# Mutating a nanobody against holo-[acyl-carrier-protein] synthase

The nanobody covers a patch of beta strands and adjoining loops, edged by helix, on holo-[acyl-carrier-protein] synthase from Abyssicoccus albus. The surface mixes exposed hydrophobic side chains with asparagines and glutamates. All structures and binding outcomes here are computed, not measured.

Target: MIVGVGTDITTVSRFERIIEKNARFAAKILTPSELSVYNDKKGMNQLQYLAGRFAVKEAVAKAFGTGIGELNFQHIECLNNELGAPIVNVINNRIDSRYHNLMIHASISHNEDQVVAFVVIEEECVE

Starting nanobody: QVQLQESGGGLVQAGGSLRLSCAASGNPISKKDMGWYRQAPGKEREFVAAIFRDDSTTYADSVKGRFTISRDNAKNTVYLQMNSLKPEDTAVYYCASLNYGYWGQGTQVTVSS

Numbering is sequential along each chain, not by an antibody scheme. Mutations are always in the binder, and each mutant is built on the running best.

## 1. p.Phe52Tyr/p.Leu98His

Introducing p.Phe52Tyr/p.Leu98His lowers predicted affinity. In the starting design, CDR2's Phe52 lies against target Leu79, Asn80, Asn81 and Ile87, while CDR3's Leu98 meets target Ile87 and Asn89. The mutant cannot be placed reliably. Added polarity around Ile87 is a plausible cause, but neither mutation can be singled out.

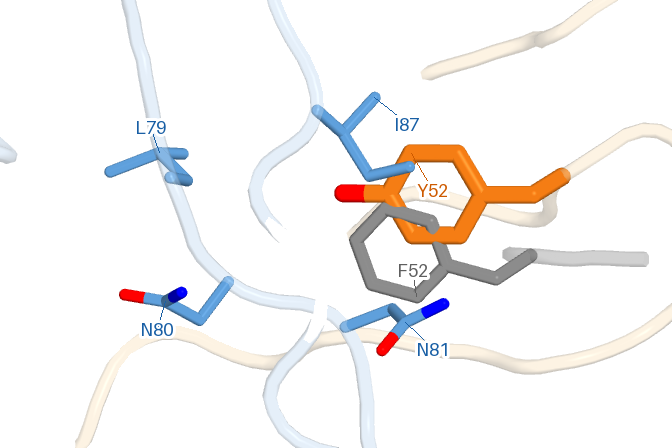
Close-up of p.Phe52Tyr, old side chain gray and new orange, with target Leu79, Asn80, Asn81 and Ile87 in blue. These views use one predicted model apiece and draw its polar contacts as dashes; only those that persist from model to model count as bonds in the text.

## 2. p.Asp33Tyr/p.Ser56Thr

Against the running best, p.Asp33Tyr/p.Ser56Thr is predicted to leave binding about the same. Position 33 in CDR1 still touches target Ile87, and position 56 in CDR2 still touches target Glu82. The larger side chains find no new partners, and binder Phe52 loses its Ile87 contact. Neither mutation is kept.

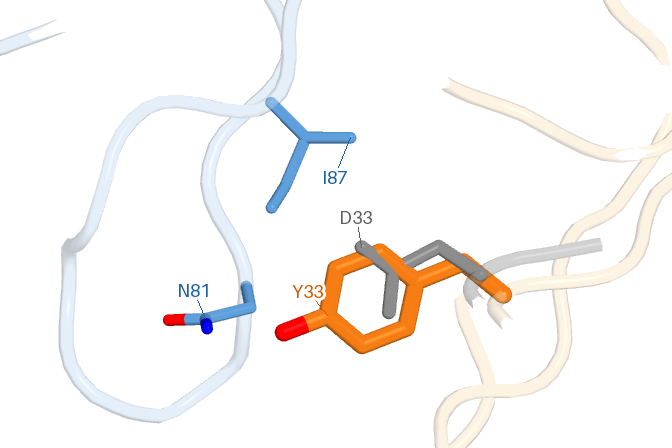
p.Asp33Tyr beside target Asn81 and Ile87.

## 3. p.Ser97Glu/p.Leu98Ile

In mutant p.Ser97Glu/p.Leu98Ile, modelled binding is greatly diminished. Binder Ser97 has no consistent partner, whereas Leu98 rests against target Ile87 and Asn89. No dependable binding geometry emerges for the mutant, so it is only a guess that the added charge or beta branching disturbs CDR3.

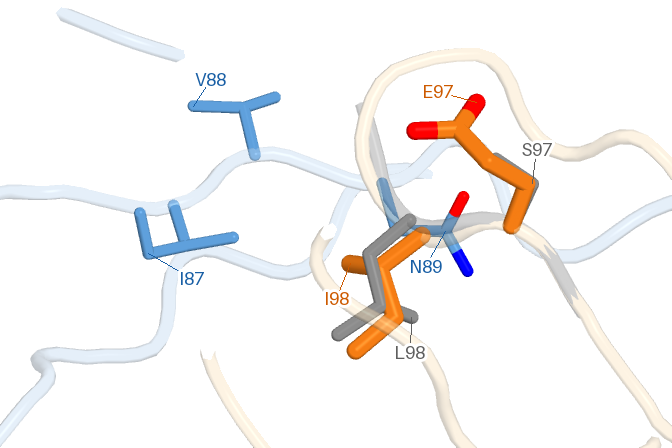
p.Ser97Glu/p.Leu98Ile overlaid on the earlier pose, with target Ile87, Val88 and Asn89.

## 4. p.Phe52Trp/p.Ser56Phe

The prediction for p.Phe52Trp/p.Ser56Phe is a binder likely on par with the running best. Trp52 keeps phenylalanine's partners, and Phe56 stays against target Glu82. The nanobody shifts, gaining a backbone hydrogen bond between its Gly101 and target Asn101, while its Asp33 loses contact with target Ile87. The starting design stays.

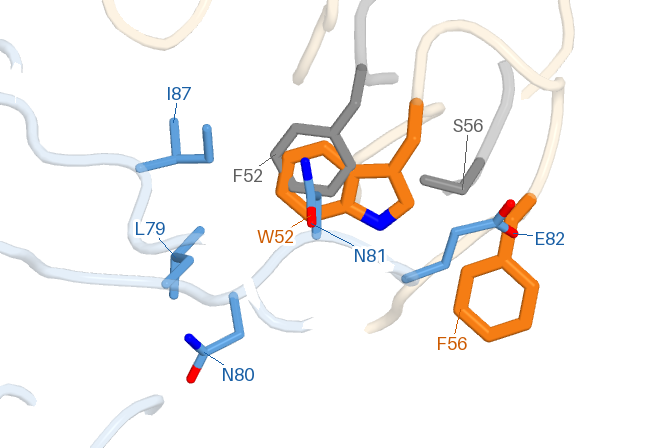
p.Phe52Trp/p.Ser56Phe with target Leu79 through Glu82 and Ile87.

## 5. p.Phe52Trp

Introducing p.Phe52Trp alone raises predicted affinity, making it the running best. The indole retains target Leu79, Asn80, Asn81 and Ile87 and also reaches Glu82, so broader coverage probably helps. Binder Tyr37, Asp54 and Asn99 gain contacts, while Asp33 and Leu98 lose some. By comparison, Phe56 appears to cancel the benefit in mutant 4.

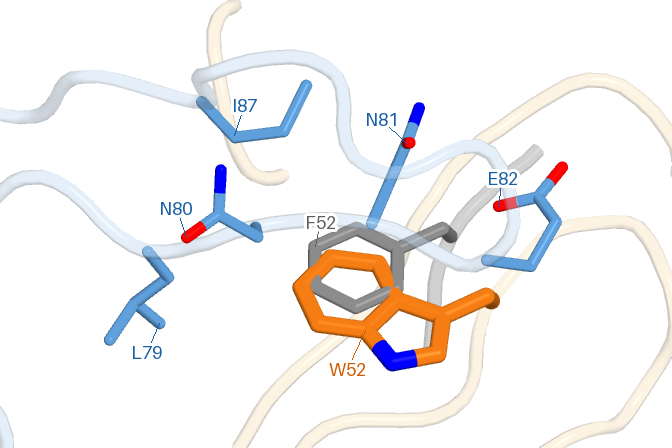
p.Phe52Trp with target Leu79 through Glu82 and Ile87.

## 6. p.Asp33Asn

Against the running best, p.Asp33Asn is predicted to give a poorer binder. Asp33 only grazes target Asn81 and Ile87, whereas Asn33 hydrogen-bonds to target Asn89. The nanobody moves and gains other polar contacts, including a salt bridge from its Lys32 to target Glu124. However, binder Tyr37 leaves target Ile91, and binder Asp54 leaves target Glu82. Lost packing may outweigh the new bonds.

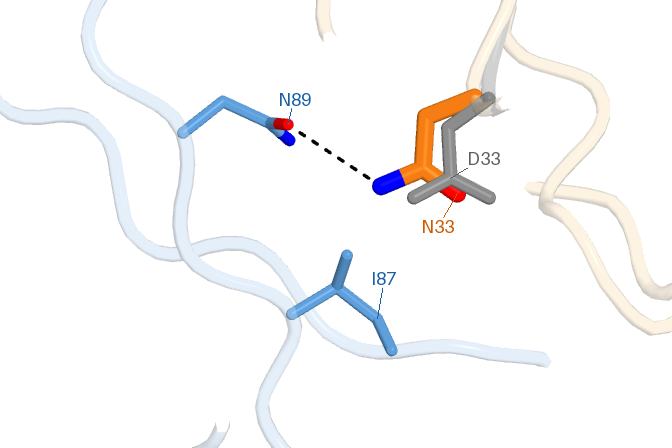
p.Asp33Asn with target Ile87 and Asn89, the old binder overlaid on the new pose.

## 7. p.Asn99Ile/p.Tyr100Met

Mutant p.Asn99Ile/p.Tyr100Met shows sharply diminished computed binding. In CDR3, Asn99 hydrogen-bonds to the backbone of target Ile104 through both its side chain and its main chain, and Tyr100 leans on target Met103. Isoleucine cannot replace the amide's bond, which may contribute, but the mutant's placement is too uncertain to tell.

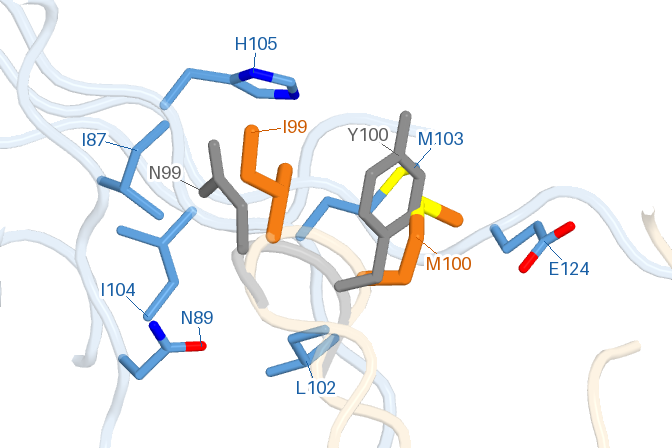
p.Asn99Ile/p.Tyr100Met overlaid on the earlier pose, near target Ile87, Asn89, Met103 and Ile104.

## 8. p.Ser56Val

For p.Ser56Val, expected binding is roughly level with the running best. Valine sits against target Glu82, which serine only brushes, and binder Leu98 regains target Asn89. Binder Asp54 loses its packing against Glu82, so the changes may offset each other. Ser56 stays.

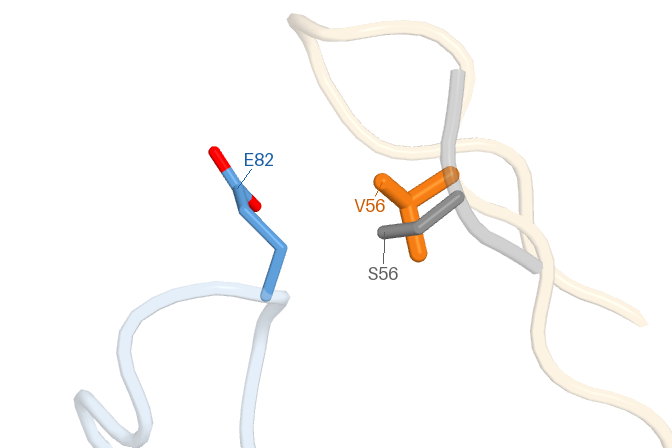
p.Ser56Val beside target Glu82.

## 9. p.Asp54Arg/p.Ser56Gly

Introducing p.Asp54Arg/p.Ser56Gly raises predicted affinity by a large margin, and both are carried forward. Asp54 in CDR2 holds a negative charge close to target Glu82. Arg54 instead lies against target Glu82 and Leu83, and both new residues hydrogen-bond to Glu82 through their backbones. Relief of repulsion and glycine's conformational freedom could both help, but their shares cannot be separated.

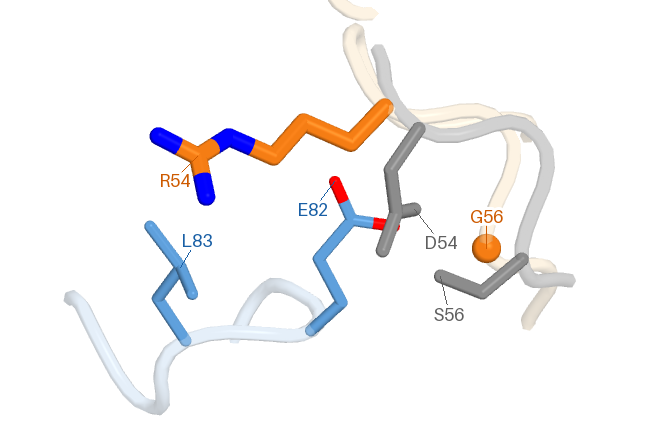
p.Asp54Arg/p.Ser56Gly with target Glu82 and Leu83.

## 10. p.Trp52Tyr/p.Asp55Gly

Against the running best, p.Trp52Tyr/p.Asp55Gly is predicted to make a far poorer binder. Tyr52 gains a hydrogen bond to the backbone of target Asn80 but gives up tryptophan's contacts with target Leu79 and Ile87. Binder position 55 hardly engages the target either way. Lost hydrophobic coverage is the likelier cause, though glycine could also alter the loop.

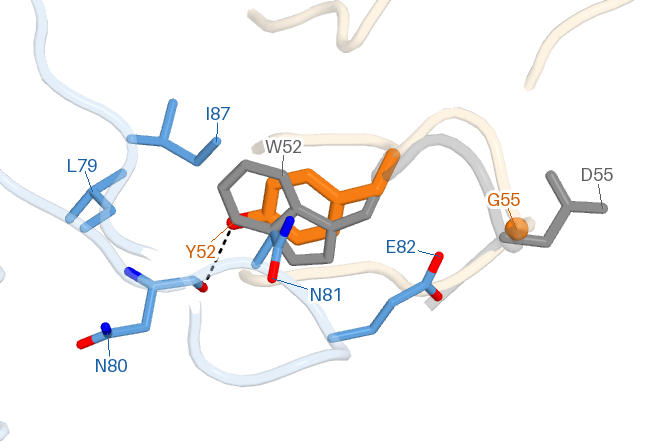
p.Trp52Tyr/p.Asp55Gly with target Leu79 through Glu82 and Ile87.

## 11. p.Asn99Ile

With p.Asn99Ile, modelled binding is diminished. Isoleucine still touches target Ile87, but asparagine's hydrogen bonds to the backbones of target Val88 and Ile104 disappear. New backbone bonds, from Ile99 to target Asn89 and from binder Gly101 to target Asn101, apparently do not compensate. An amide seems better suited to these exposed strand backbones.

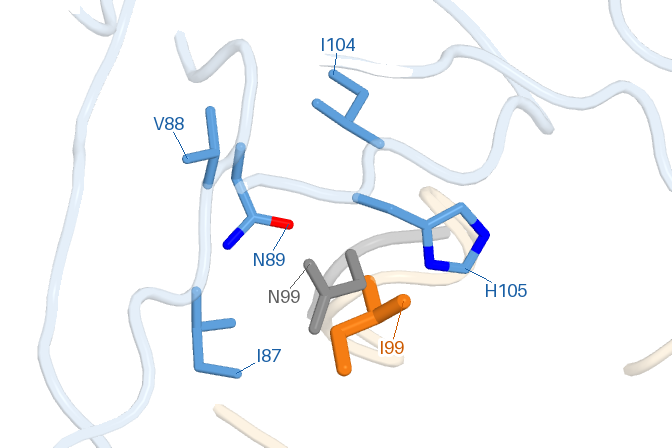
p.Asn99Ile among target Ile87, Val88, Asn89 and Ile104.

## 12. p.Asp33Asn

On the current background, p.Asp33Asn is predicted to bind much more loosely than the running best. Either residue only skims target Ile87, but the nanobody repositions. Its Trp52 and Arg54 lose their hold on target Glu82, while its Phe47, Thr57 and Thr58 gain hydrogen bonds. The damage therefore looks indirect, arising through CDR2.

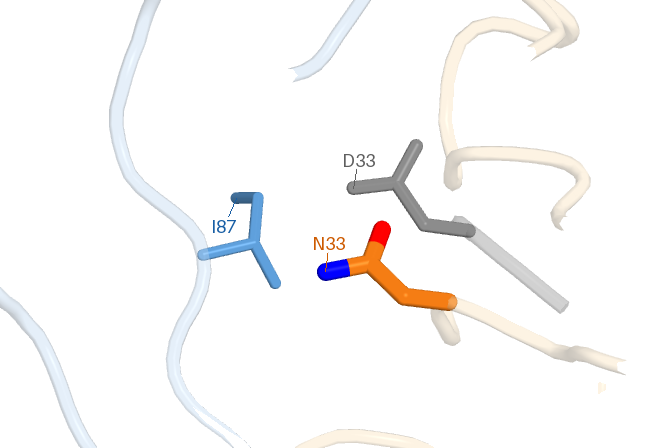
p.Asp33Asn beside target Ile87.

## 13. p.Lys32Asn/p.Trp52Tyr

Introducing p.Lys32Asn/p.Trp52Tyr greatly lowers predicted affinity. CDR1 position 32 has no stable contact before or after. Tyr52 again trades target Leu79 and Ile87 for a bond to the Asn80 backbone, and binder Gly56 loses its bond to target Glu82. The repetition points toward tyrosine, although neither mutant isolates it.

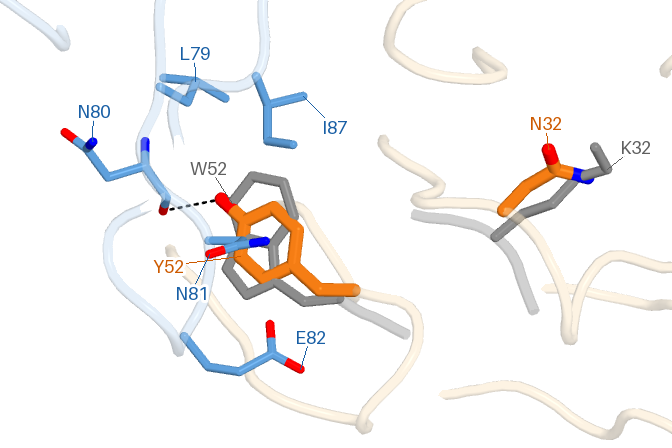
p.Lys32Asn/p.Trp52Tyr with target Leu79 through Glu82 and Ile87.

## 14. p.Gly56Arg/p.Tyr102Phe

Relative to the running best, p.Gly56Arg/p.Tyr102Phe is predicted to leave the binder weaker. Arg56 keeps the backbone bond to target Glu82 and adds packing there. In CDR3, Phe102 still meets target Asn101 and Glu124 but lacks the hydroxyl to hydrogen-bond with Glu124. Losing that bond or losing the glycine could be responsible.

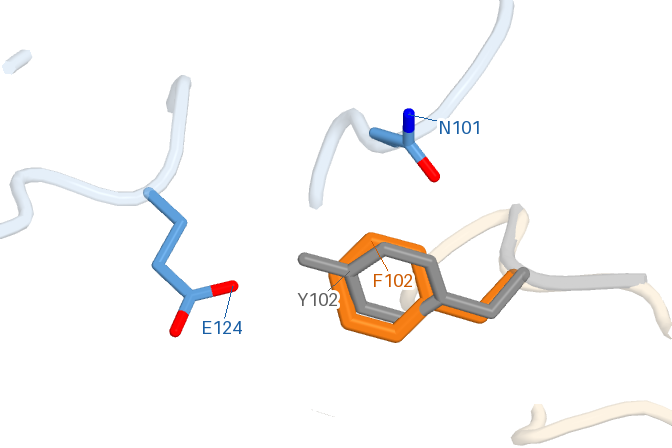
p.Tyr102Phe with target Asn101 and Glu124.

## 15. p.Asn27Gly/p.Gly56Arg

Mutant p.Asn27Gly/p.Gly56Arg has diminished computed binding. CDR1 position 27 loses only a marginal contact with target Glu124. Arg56 behaves as before, while binder Asn99 loses its side-chain bond to target Ile104. Both Arg56 mutants fall short, suggesting that glycine suits this loop better, though each carries a second mutation.

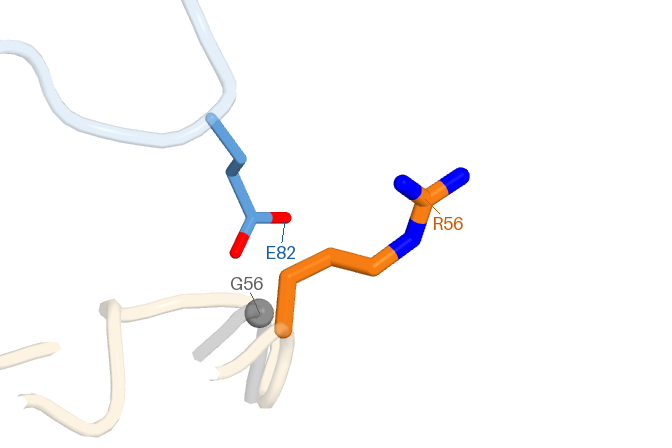
p.Gly56Arg beside target Glu82.

## 16. p.Asp33Asn/p.Ser97Gly

The prediction for p.Asp33Asn/p.Ser97Gly is a binder likely tighter than the running best, and both mutations are kept. Positions 33 and 97 remain at the fringe of target Ile87 and Asn89, respectively, while binder Tyr37 gains a hydrogen bond to Asn89. Since Asn33 alone does much worse on this background, Gly97 makes the difference in its presence. The local contacts do not explain why, and Gly97 alone is untested.

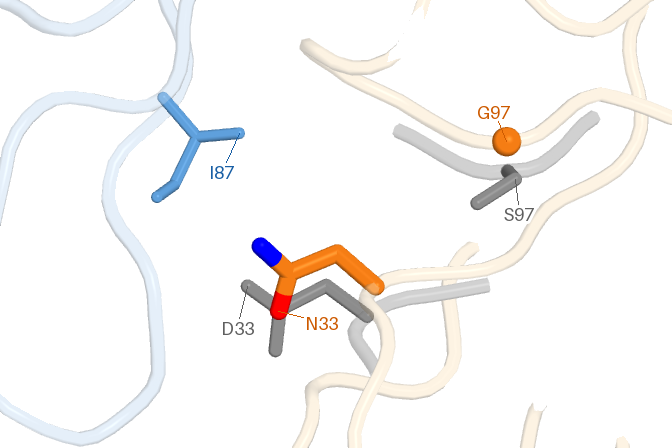
p.Asp33Asn/p.Ser97Gly near target Ile87.

## What the predictions favor

The overall best is mutant 16, carrying p.Asp33Asn/p.Phe52Trp/p.Asp54Arg/p.Ser56Gly/p.Ser97Gly. It is predicted to bind far better than the start, with a confidently modelled interface.

Final nanobody: QVQLQESGGGLVQAGGSLRLSCAASGNPISKKNMGWYRQAPGKEREFVAAIWRRDGTTYADSVKGRFTISRDNAKNTVYLQMNSLKPEDTAVYYCAGLNYGYWGQGTQVTVSS

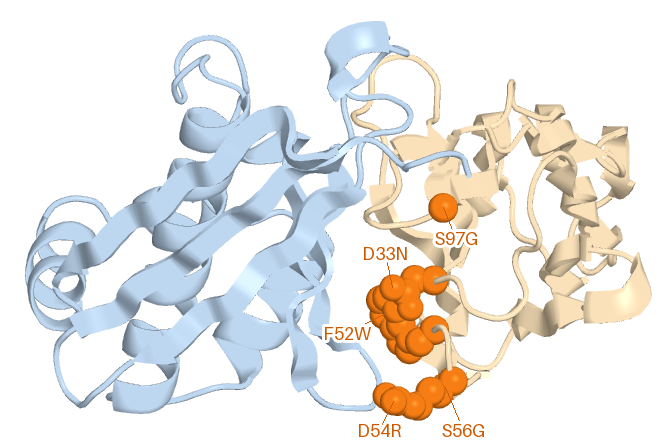
The final complex, target pale blue and binder pale orange, with side chains that differ from the start as orange spheres.

In CDR2, the predictions favor a broad aromatic, Trp52, spanning target Leu79 and Ile87. Beside it, Arg54 and Gly56 together suit target Glu82, with no acidic side chain at 54.

In CDR3, they favor the Asn99 amide for bonding to target backbone. Binder residues 99 to 101 pair through their main chain with target Val88, Ile104, Leu102 and Asn101, and binder Tyr102 offers a hydroxyl to target Glu124. The nanobody's framework also takes part through Tyr37, Phe47, Asp61 and Trp103, none of which is varied here.

The predictions argue against isoleucine at 99 and against Asn33 without Gly97. Paired mutations also cast doubt on tyrosine at 52, bulky residues at 56, glutamate at 97 and replacing Leu98. On this surface, a new hydrogen bond does not appear to repay lost hydrophobic packing.